# Side-chain substitutions in a minibinder for a cupin protein

The target is a quercetin dioxygenase-like cupin family protein from Hyphomicrobiales, or possibly one domain of it.

Target sequence: MSARPPANGISKSIPQPIVDIRLASLEASEKVVFGPLSFYQPLIDRGETPVFMGIQTCEPGYFQPMHWHPYTECLVVLEGEANAWLIGKETEKKRGKAGDVFEFPPNVPHAFEVAGQATVRVLGVHCSPVRIVHFVDSSLVMKNGYQVLDEQLAPTY

Starting minibinder, 92 residues: DEEIIERALELVREYIREERRRSGGPPPPSPSAAGALSPSSRPDAAELSSRLGPSTVRIVFSLVEYLLENGYSESRILEIMRQYLRHLLRRD

Modelled complex:
Amino acid sequence: MSARPPANGISKSIPQPIVDIRLASLEASEKVVFGPLSFYQPLIDRGETPVFMGIQTCEPGYFQPMHWHPYTECLVVLEGEANAWLIGKETEKKRGKAGDVFEFPPNVPHAFEVAGQATVRVLGVHCSPVRIVHFVDSSLVMKNGYQVLDEQLAPTY
Amino acid sequence: DEEIIERALELVREYIREERRRSGGPPPPSPSAAGALSPSSRPDAAELSSRLGPSTVRIVFSLVEYLLENGYSESRILEIMRQYLRHLLRRD
Repeated sequence: MSARPPANGISKSIPQPIVDIRLASLEASEKVVFGPLSFYQPLIDRGETPVFMGIQTCEPGYFQPMHWHPYTECLVVLEGEANAWLIGKETEKKRGKAGDVFEFPPNVPHAFEVAGQATVRVLGVHCSPVRIVHFVDSSLVMKNGYQVLDEQLAPTY
Repeated sequence: DEEIIERALELVREYIREERRRSGGPPPPSPSAAGALSPSSRPDAAELSSRLGPSTVRIVFSLVEYLLENGYSESRILEIMRQYLRHLLRRD
């Protein structure tokens, strides 16, 4: 029995902007586990604003599998150091520390990893109201419980 | 469109099969891979580069190499690459 629920107030049209200040607090954001060494806490994620952003925490040994987005993504390093690279450029990794920003082009697969022995925290800014992640190997995403987000927003806190 | 995607997948399939022949056979008597063209600069990829752009072709073959290194079958690689190319060529 397949049911395609109707888009309950969410459509592909441009979202309506917020009209008052909204404050999102990190400690109130539910952790979305990406694997044993990483989790993500969304901060702007309701589809009202033309960015989706949150903070990802990664422990030493973590790497983000090769993936891409249909939009620009920026990672602002808040703590620790990370290496990032594009597909085919694994020997040309860029290393960033607190205060640095990685900018990833649309539609180009990329990966990153914790560099060194300190916890890494990054602010991830997706230039889209919806977080869309395409892992190159979608079976890894399913195997690890890590899901590609749908175009429609249905965040739960 | 679909025609461009199918052309790209034909070249990817040929590349995969070439790579498997080189990997599966005994090593050649002398190293012949030194100075070999990258997959995206091969002459058979030049027509594809003019239609899709050289950056796109480079990414396509980098993805194929990535998947080969991770042990993916030919059919699985082609499925993944088809989905990727369909996404790239969608309007808007």

The site lies mostly on target loops. It presents the nonpolar M66, W68, I87, V108, P109 and V136, the polar N107 and H134, and the acidic E90 and D137, beside a short helix from S138 to L140. The binder faces it with helices 3 and 4 and the loop between them.

All structures and binding changes here are computed from predicted interfaces, and none is measured. Each mutant is compared with the baseline, the best design so far, and its substitutions are kept only if it becomes the new baseline.

## R to M at position 76, H to N at position 87

On binder helix 4, R76 forms a salt bridge with target D137, while H87 rests against target W68 and hydrogen-bonds to N107. The substitutions are predicted to make the binder bind worse. Neither new residue keeps a steady contact, and the binder shifts. Methionine cannot pair with a charge and asparagine has less reach, so either may contribute.

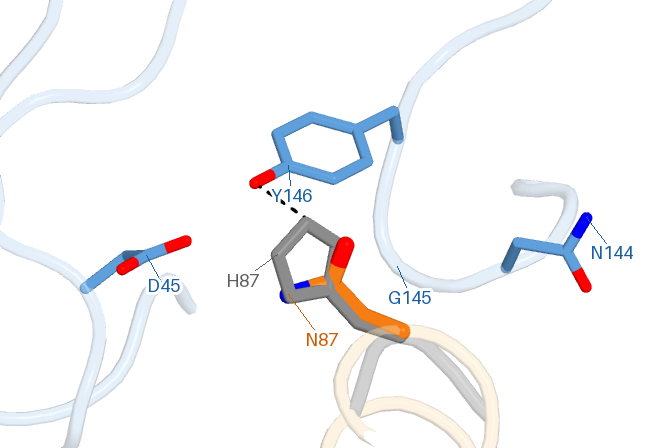
H to N at position 87 near target D45, N144, G145 and Y146, with the old binder laid onto the new pose (old side chain gray, new orange, target residues blue). The close-ups each come from a single predicted structure, whose polar contacts are dashed; the text follows the consensus of the predictions, so the two can differ.

## S to K at position 62, L to M at position 67

On binder helix 3, S62 touches target I87 and L67 touches target V136. In the model, this mutant performs far worse than the baseline. No reliable binding arrangement emerges. A long, charged lysine may suit the nonpolar I87 poorly, but its effect cannot be separated from the methionine's.

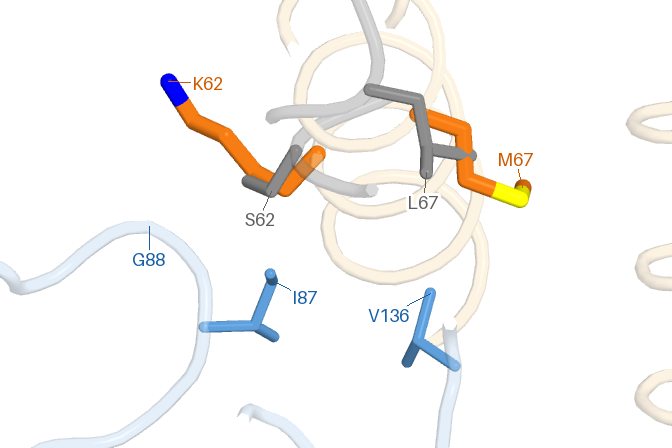
S to K at position 62 and L to M at position 67, with target I87, G88 and V136.

## R to M at position 76, Y to M at position 84

Binder R76 pairs with target D137. Its helix 4 neighbor Y84 lies against target W68 and hydrogen-bonds to the backbone of N107. Predicted affinity falls steeply, and the binder has no credible placement. Methionines supply neither the charge nor the hydroxyl, so two polar anchors are probably lost together.

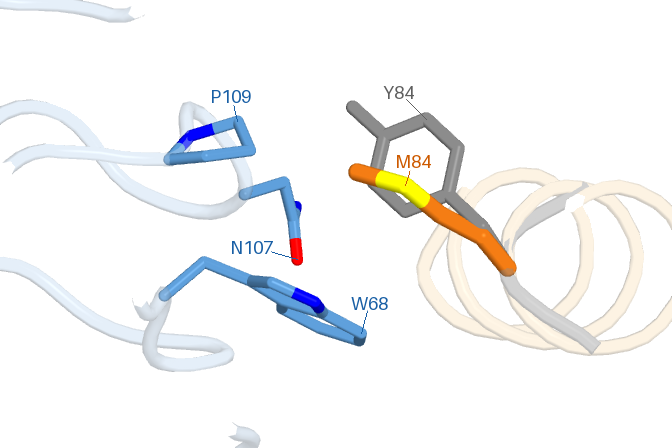
Y to M at position 84, laid onto the earlier design's pose, with target W68, N107 and P109.

## Y to N at position 84

Here binder Y84, the partner of target W68 and N107, changes alone. The computed effect is a large reduction in binding, with no dependable pose. Asparagine can donate a hydrogen bond, but is probably too short to reach the same backbone and lacks a ring to cover W68.

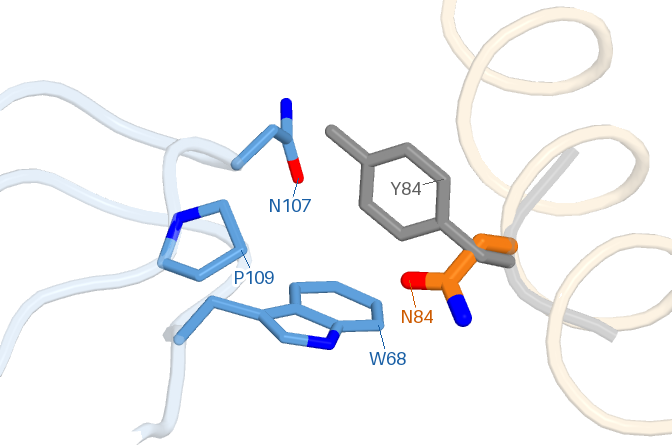
Y to N at position 84, laid onto the earlier design's pose, with target W68, N107 and P109.

## Y to W at position 66, Y to F at position 84

Binder Y66, on helix 3, contacts target M66, I87 and V136, while Y84 meets W68 and N107. These substitutions are expected to weaken binding. The tryptophan keeps the same partners. The phenylalanine touches target W68 and P109 but has no hydroxyl for N107. That missing bond is a plausible cause, though the added bulk at 66 may also count.

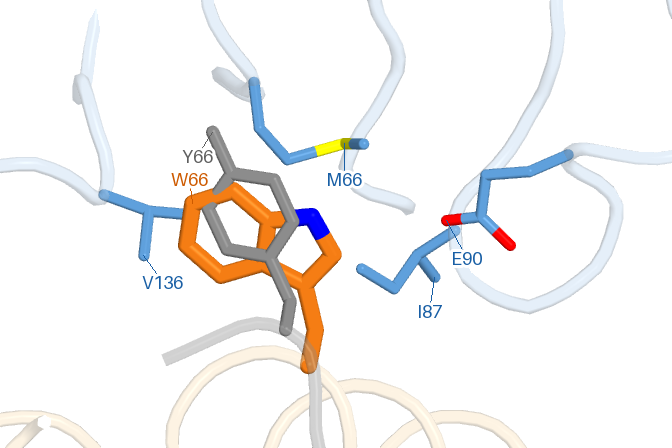
Y to W at position 66, with target M66, I87, E90 and V136.

## L to I at position 68, I to T at position 80

Binder L68, on helix 3, has no lasting target contact, and I80, on helix 4, only grazes target V136. The mutant is modelled as roughly on par with the baseline, which stays. Position 68 remains out of contact and the threonine still brushes V136, suggesting that neither position bears much load here.

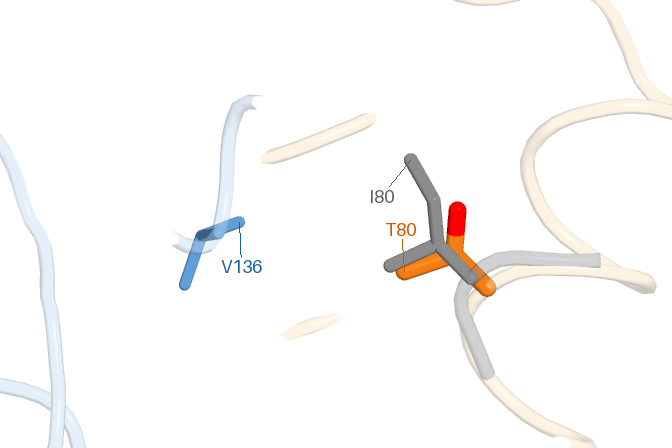
I to T at position 80, with target V136.

## H to L at position 87

Binder H87 leans on target W68 and hydrogen-bonds to N107. Predicted affinity goes up, and this mutant becomes the baseline. The leucine gives up that bond and settles against target H134. A nonpolar side chain probably costs less to bury beside the target's rings than a polar histidine does.

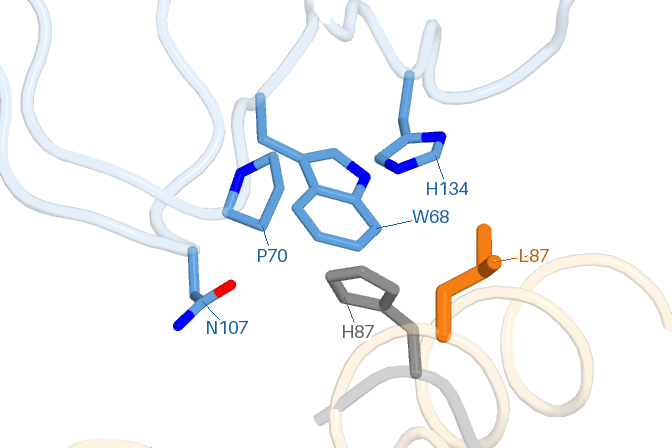
H to L at position 87, with target W68, P70, N107 and H134.

## I to T at position 80, Y to W at position 84

In the new baseline, binder I80 contacts target V136 and D137, and Y84 touches P109 as well as W68 and N107. The pair sharply reduces computed binding. The binder moves, and the threonine only skims V136. The tryptophan retains W68 and the N107 backbone bond but loses P109. Its larger ring may make that bond only by displacing the helix.

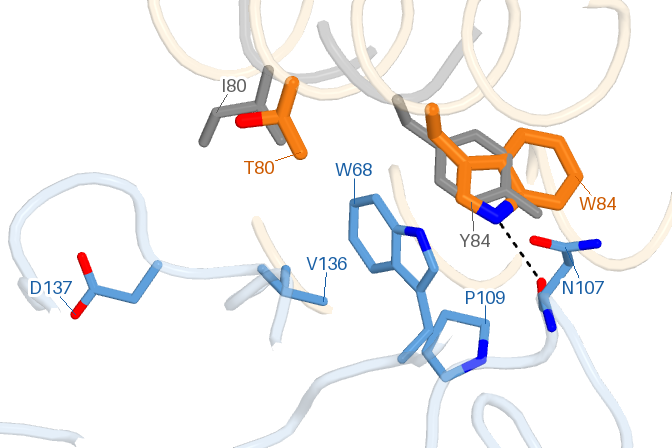
Y to W at position 84 and I to T at position 80, with target W68, N107, P109, V136 and D137.

## I to N at position 80, Y to I at position 84

Binder I80 sits against target V136 and D137, one helical turn from Y84 and its partners W68, P109 and N107. The substitutions are predicted to make binding far worse, and no trustworthy complex forms. Isoleucine offers neither ring nor hydroxyl, and asparagine may also weaken the packing at 80.

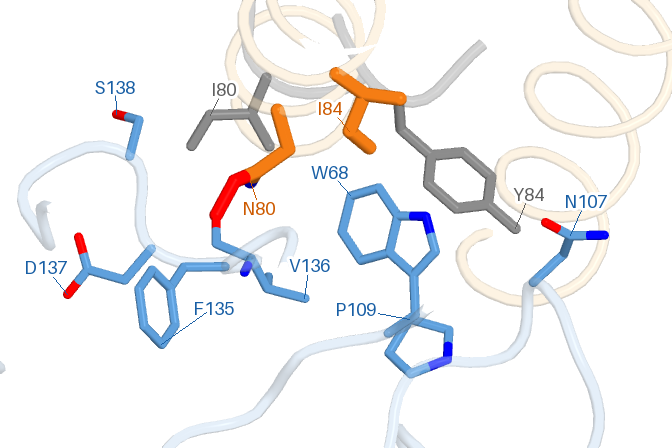
Y to I at position 84 and I to N at position 80, with target W68, N107, P109 and F135 to S138.

## Y to L at position 66, Y to Q at position 84

Binder Y66 now covers target M66 and I87, while Y84 engages W68, P109 and N107. This mutant fares far worse than the baseline in the model, which cannot place it with confidence. Losing two broad aromatic faces probably strips away much of the packing, though their shares are unknown.

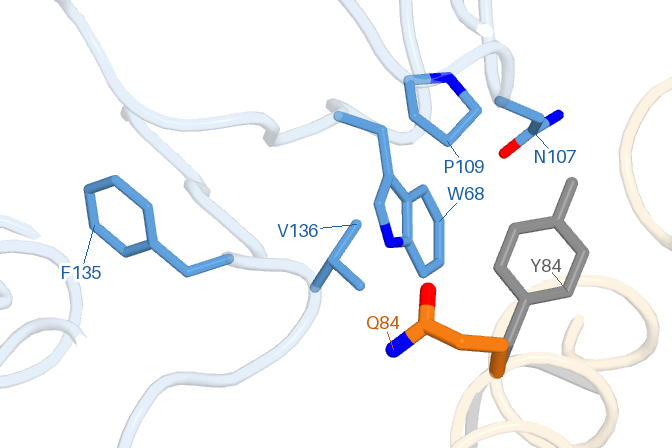
Y to Q at position 84, laid onto the earlier design's pose, with target W68, N107, P109, F135 and V136.

## L to I at positions 63 and 67

On binder helix 3, L63 nestles among target I87, P109 and V136, and L67 lightly touches V136. Predicted affinity drops sharply. I63 loses V136 while I67 presses against it. The pose shifts, and binder Y72 and R76 lose their packing and salt bridge, respectively, with target D137. Two side chains branched close to the backbone may together reseat the helix.

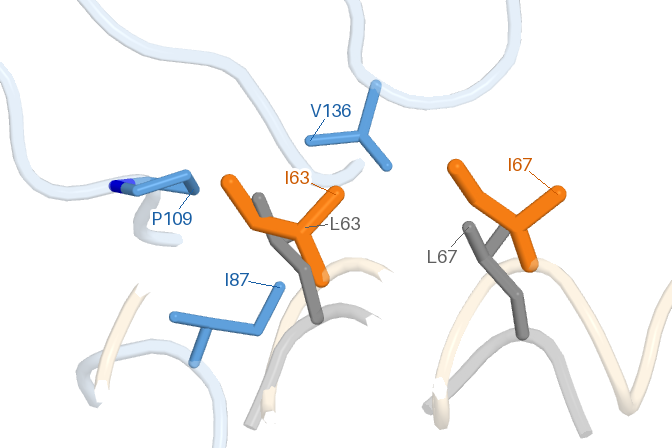
L to I at positions 63 and 67, with target I87, P109 and V136.

## L to Y at position 63, L to F at position 88

Binder L63 contacts target I87, P109 and V136, and L88, on helix 4, contacts target N107. The modelled result is a large loss of binding. Both rings keep those partners, but their bulk seems to push the binder out of position. Binder R76 loses target D137, binder L87 loses target H134, and binder R58 approaches the like-charged target K89.

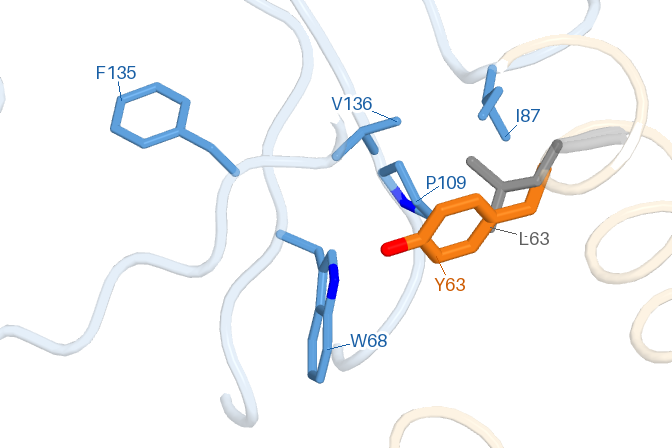
L to Y at position 63, with target W68, I87, P109, F135 and V136.

## Y to R at position 84

Binder Y84 lies against target W68 and P109 and bonds to the N107 backbone. This substitution is expected to make the binder bind far worse, and no convincing pose is found. Arginine has length and hydrogen-bond donors, but would probably bury a charge with no acidic partner.

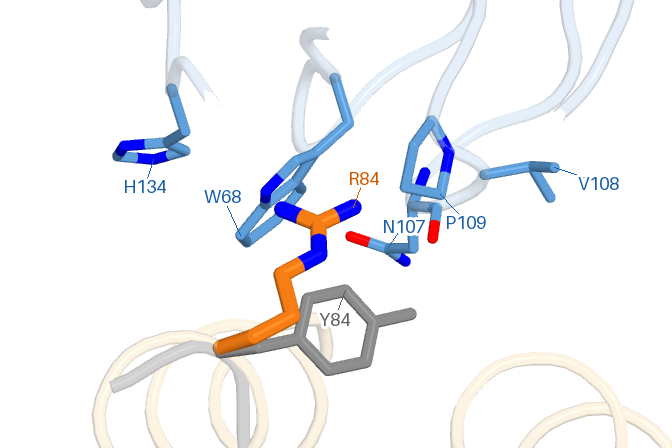
Y to R at position 84, laid onto the earlier design's pose, with target W68, N107, V108, P109 and H134.

## Y to W at position 84

Binder Y84, with the same three partners, is replaced while I80 stays. The mutant's computed performance is far below the baseline's, and its placement is unresolved. Tryptophan is thus damaging even without the threonine at 80. The position appears to need tyrosine's particular shape and donor placement.

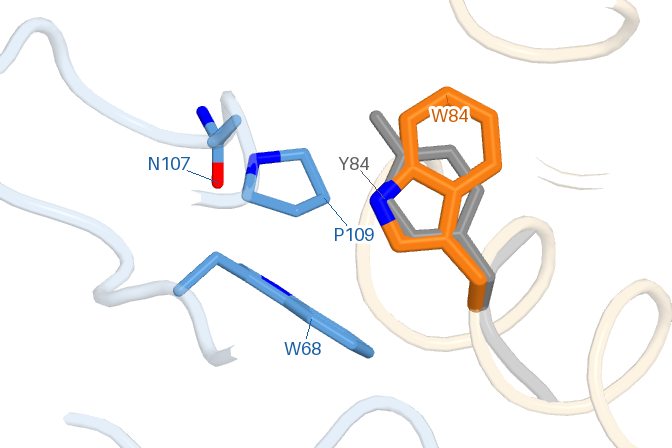
Y to W at position 84, with target W68, N107 and P109.

## S to Q at position 55, L to I at position 63

On binder helix 3, S55 makes no steady target contact, while L63 touches target I87, P109 and V136. Predicted affinity rises, and both substitutions enter the baseline. Q55 stays out of contact and I63 keeps only I87 and P109, so the contacts do not explain the gain. Isoleucine at 63 is evidently acceptable here, which suggests that the earlier loss involved isoleucine at 67, alone or in combination.

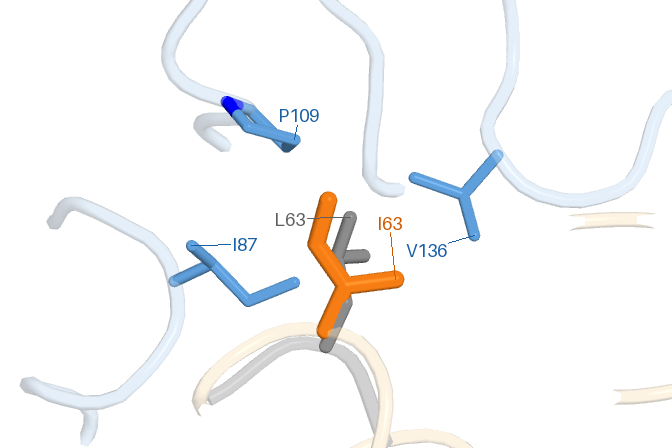
L to I at position 63, with target I87, P109 and V136.

## S to A at position 50, Y to R at position 72

Binder S50, on helix 2, has no regular target partner. Y72, in the loop between helices 3 and 4, touches and hydrogen-bonds to target D137. The pair improves predicted binding and is carried forward. R72 forms a salt bridge with D137 and a hydrogen bond to target S139. Binder L67 also gains target D137, and binder N70 gains target L140. A50 remains out of contact, so charge pairing is the likelier cause, although it is not tested alone.

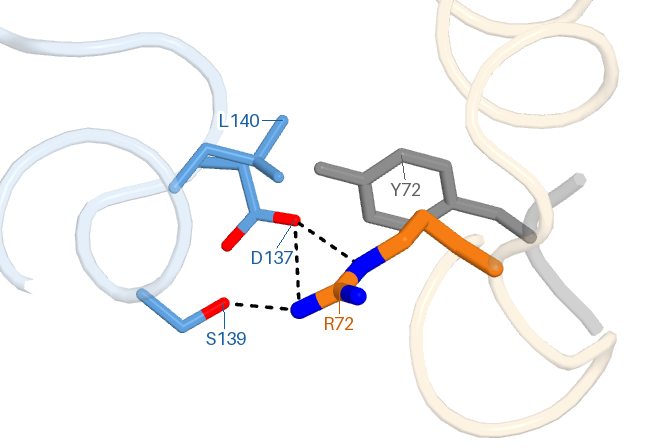
Y to R at position 72, with target D137, S139 and L140.

## Y to R at position 66, R to W at position 76

Binder Y66 now spans target M66, I87, V136 and L140, and R76 pairs with D137. The substitutions are predicted to weaken binding greatly. R66 trades its nonpolar contacts for a salt bridge to target E90, and W76 trades its salt bridge for contact with S139. Binder N70 loses L140 and I80 loses D137. The new charge pair apparently cannot repay these losses.

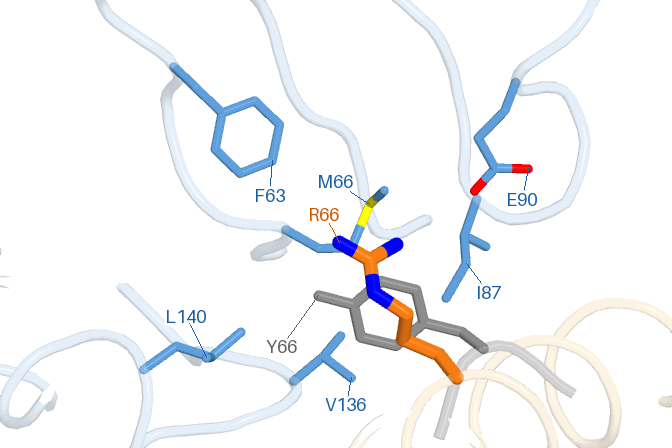
Y to R at position 66, with target F63, M66, I87, E90, V136 and L140.

## I to V at position 59, S to A at position 62

On binder helix 3, I59 touches target V108 and S62 touches target I87. In the model, the mutant performs about as well as the baseline, which stands. Both smaller side chains keep their partners, so the trimmed methyl and hydroxyl groups probably add little.

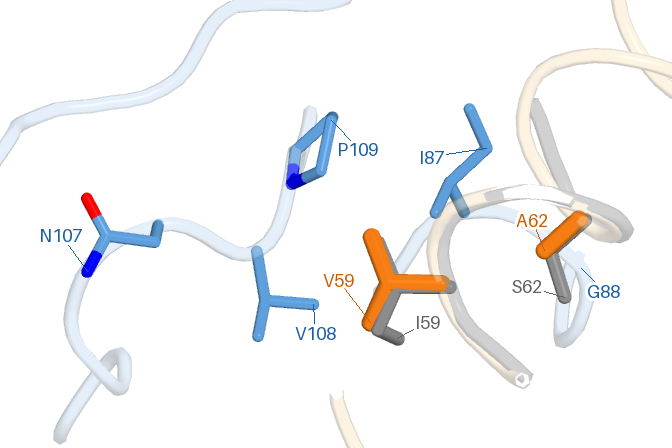
I to V at position 59 and S to A at position 62, with target I87, G88, N107, V108 and P109.

## The resulting design

The best design carries S to A at position 50, S to Q at 55, L to I at 63, Y to R at 72 and H to L at 87. It is predicted to bind far better than the start, with a confidently modelled interface.

Final sequence: DEEIIERALELVREYIREERRRSGGPPPPSPSAAGALSPSSRPDAAELSARLGPQTVRIVFSIVEYLLENGRSESRILEIMRQYLRLLLRRD

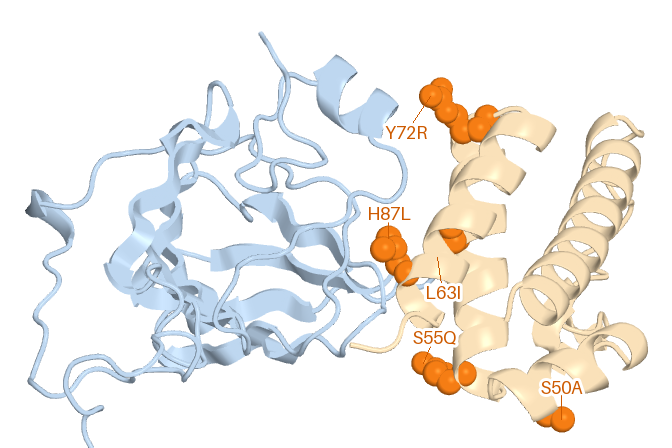
The whole final complex, with the target pale blue, the binder pale orange and side chains that differ from the start as orange spheres.

## What this target wants from a binder

The predictions most clearly favor tyrosine at binder position 84, its ring against target W68 and its hydroxyl reaching the N107 backbone. Every mutant that replaces it loses ground. Nearby, they favor leucine at binder 87, which in the final design contacts both W68 and H134.

On helix 3, they favor tyrosine at 66 over the target's nonpolar patch, isoleucine at 63 against target I87 and P109, and leucine at 67 beside V136. Binder 59 and 62 tolerate slightly smaller side chains. At the acidic D137, the best design places arginines at both 72 and 76. Most of these preferences rest on paired substitutions and are less certain.

The predictions argue against removing the charge at 76, trading the packing at 66 for a salt bridge, or introducing lysine at 62 with methionine at 67. They also disfavor rings at both 63 and 88, and isoleucines at both 63 and 67. Those two pairs keep local contacts yet shift the binder and break the R76 salt bridge, so a side chain's fit has to be judged across the whole interface.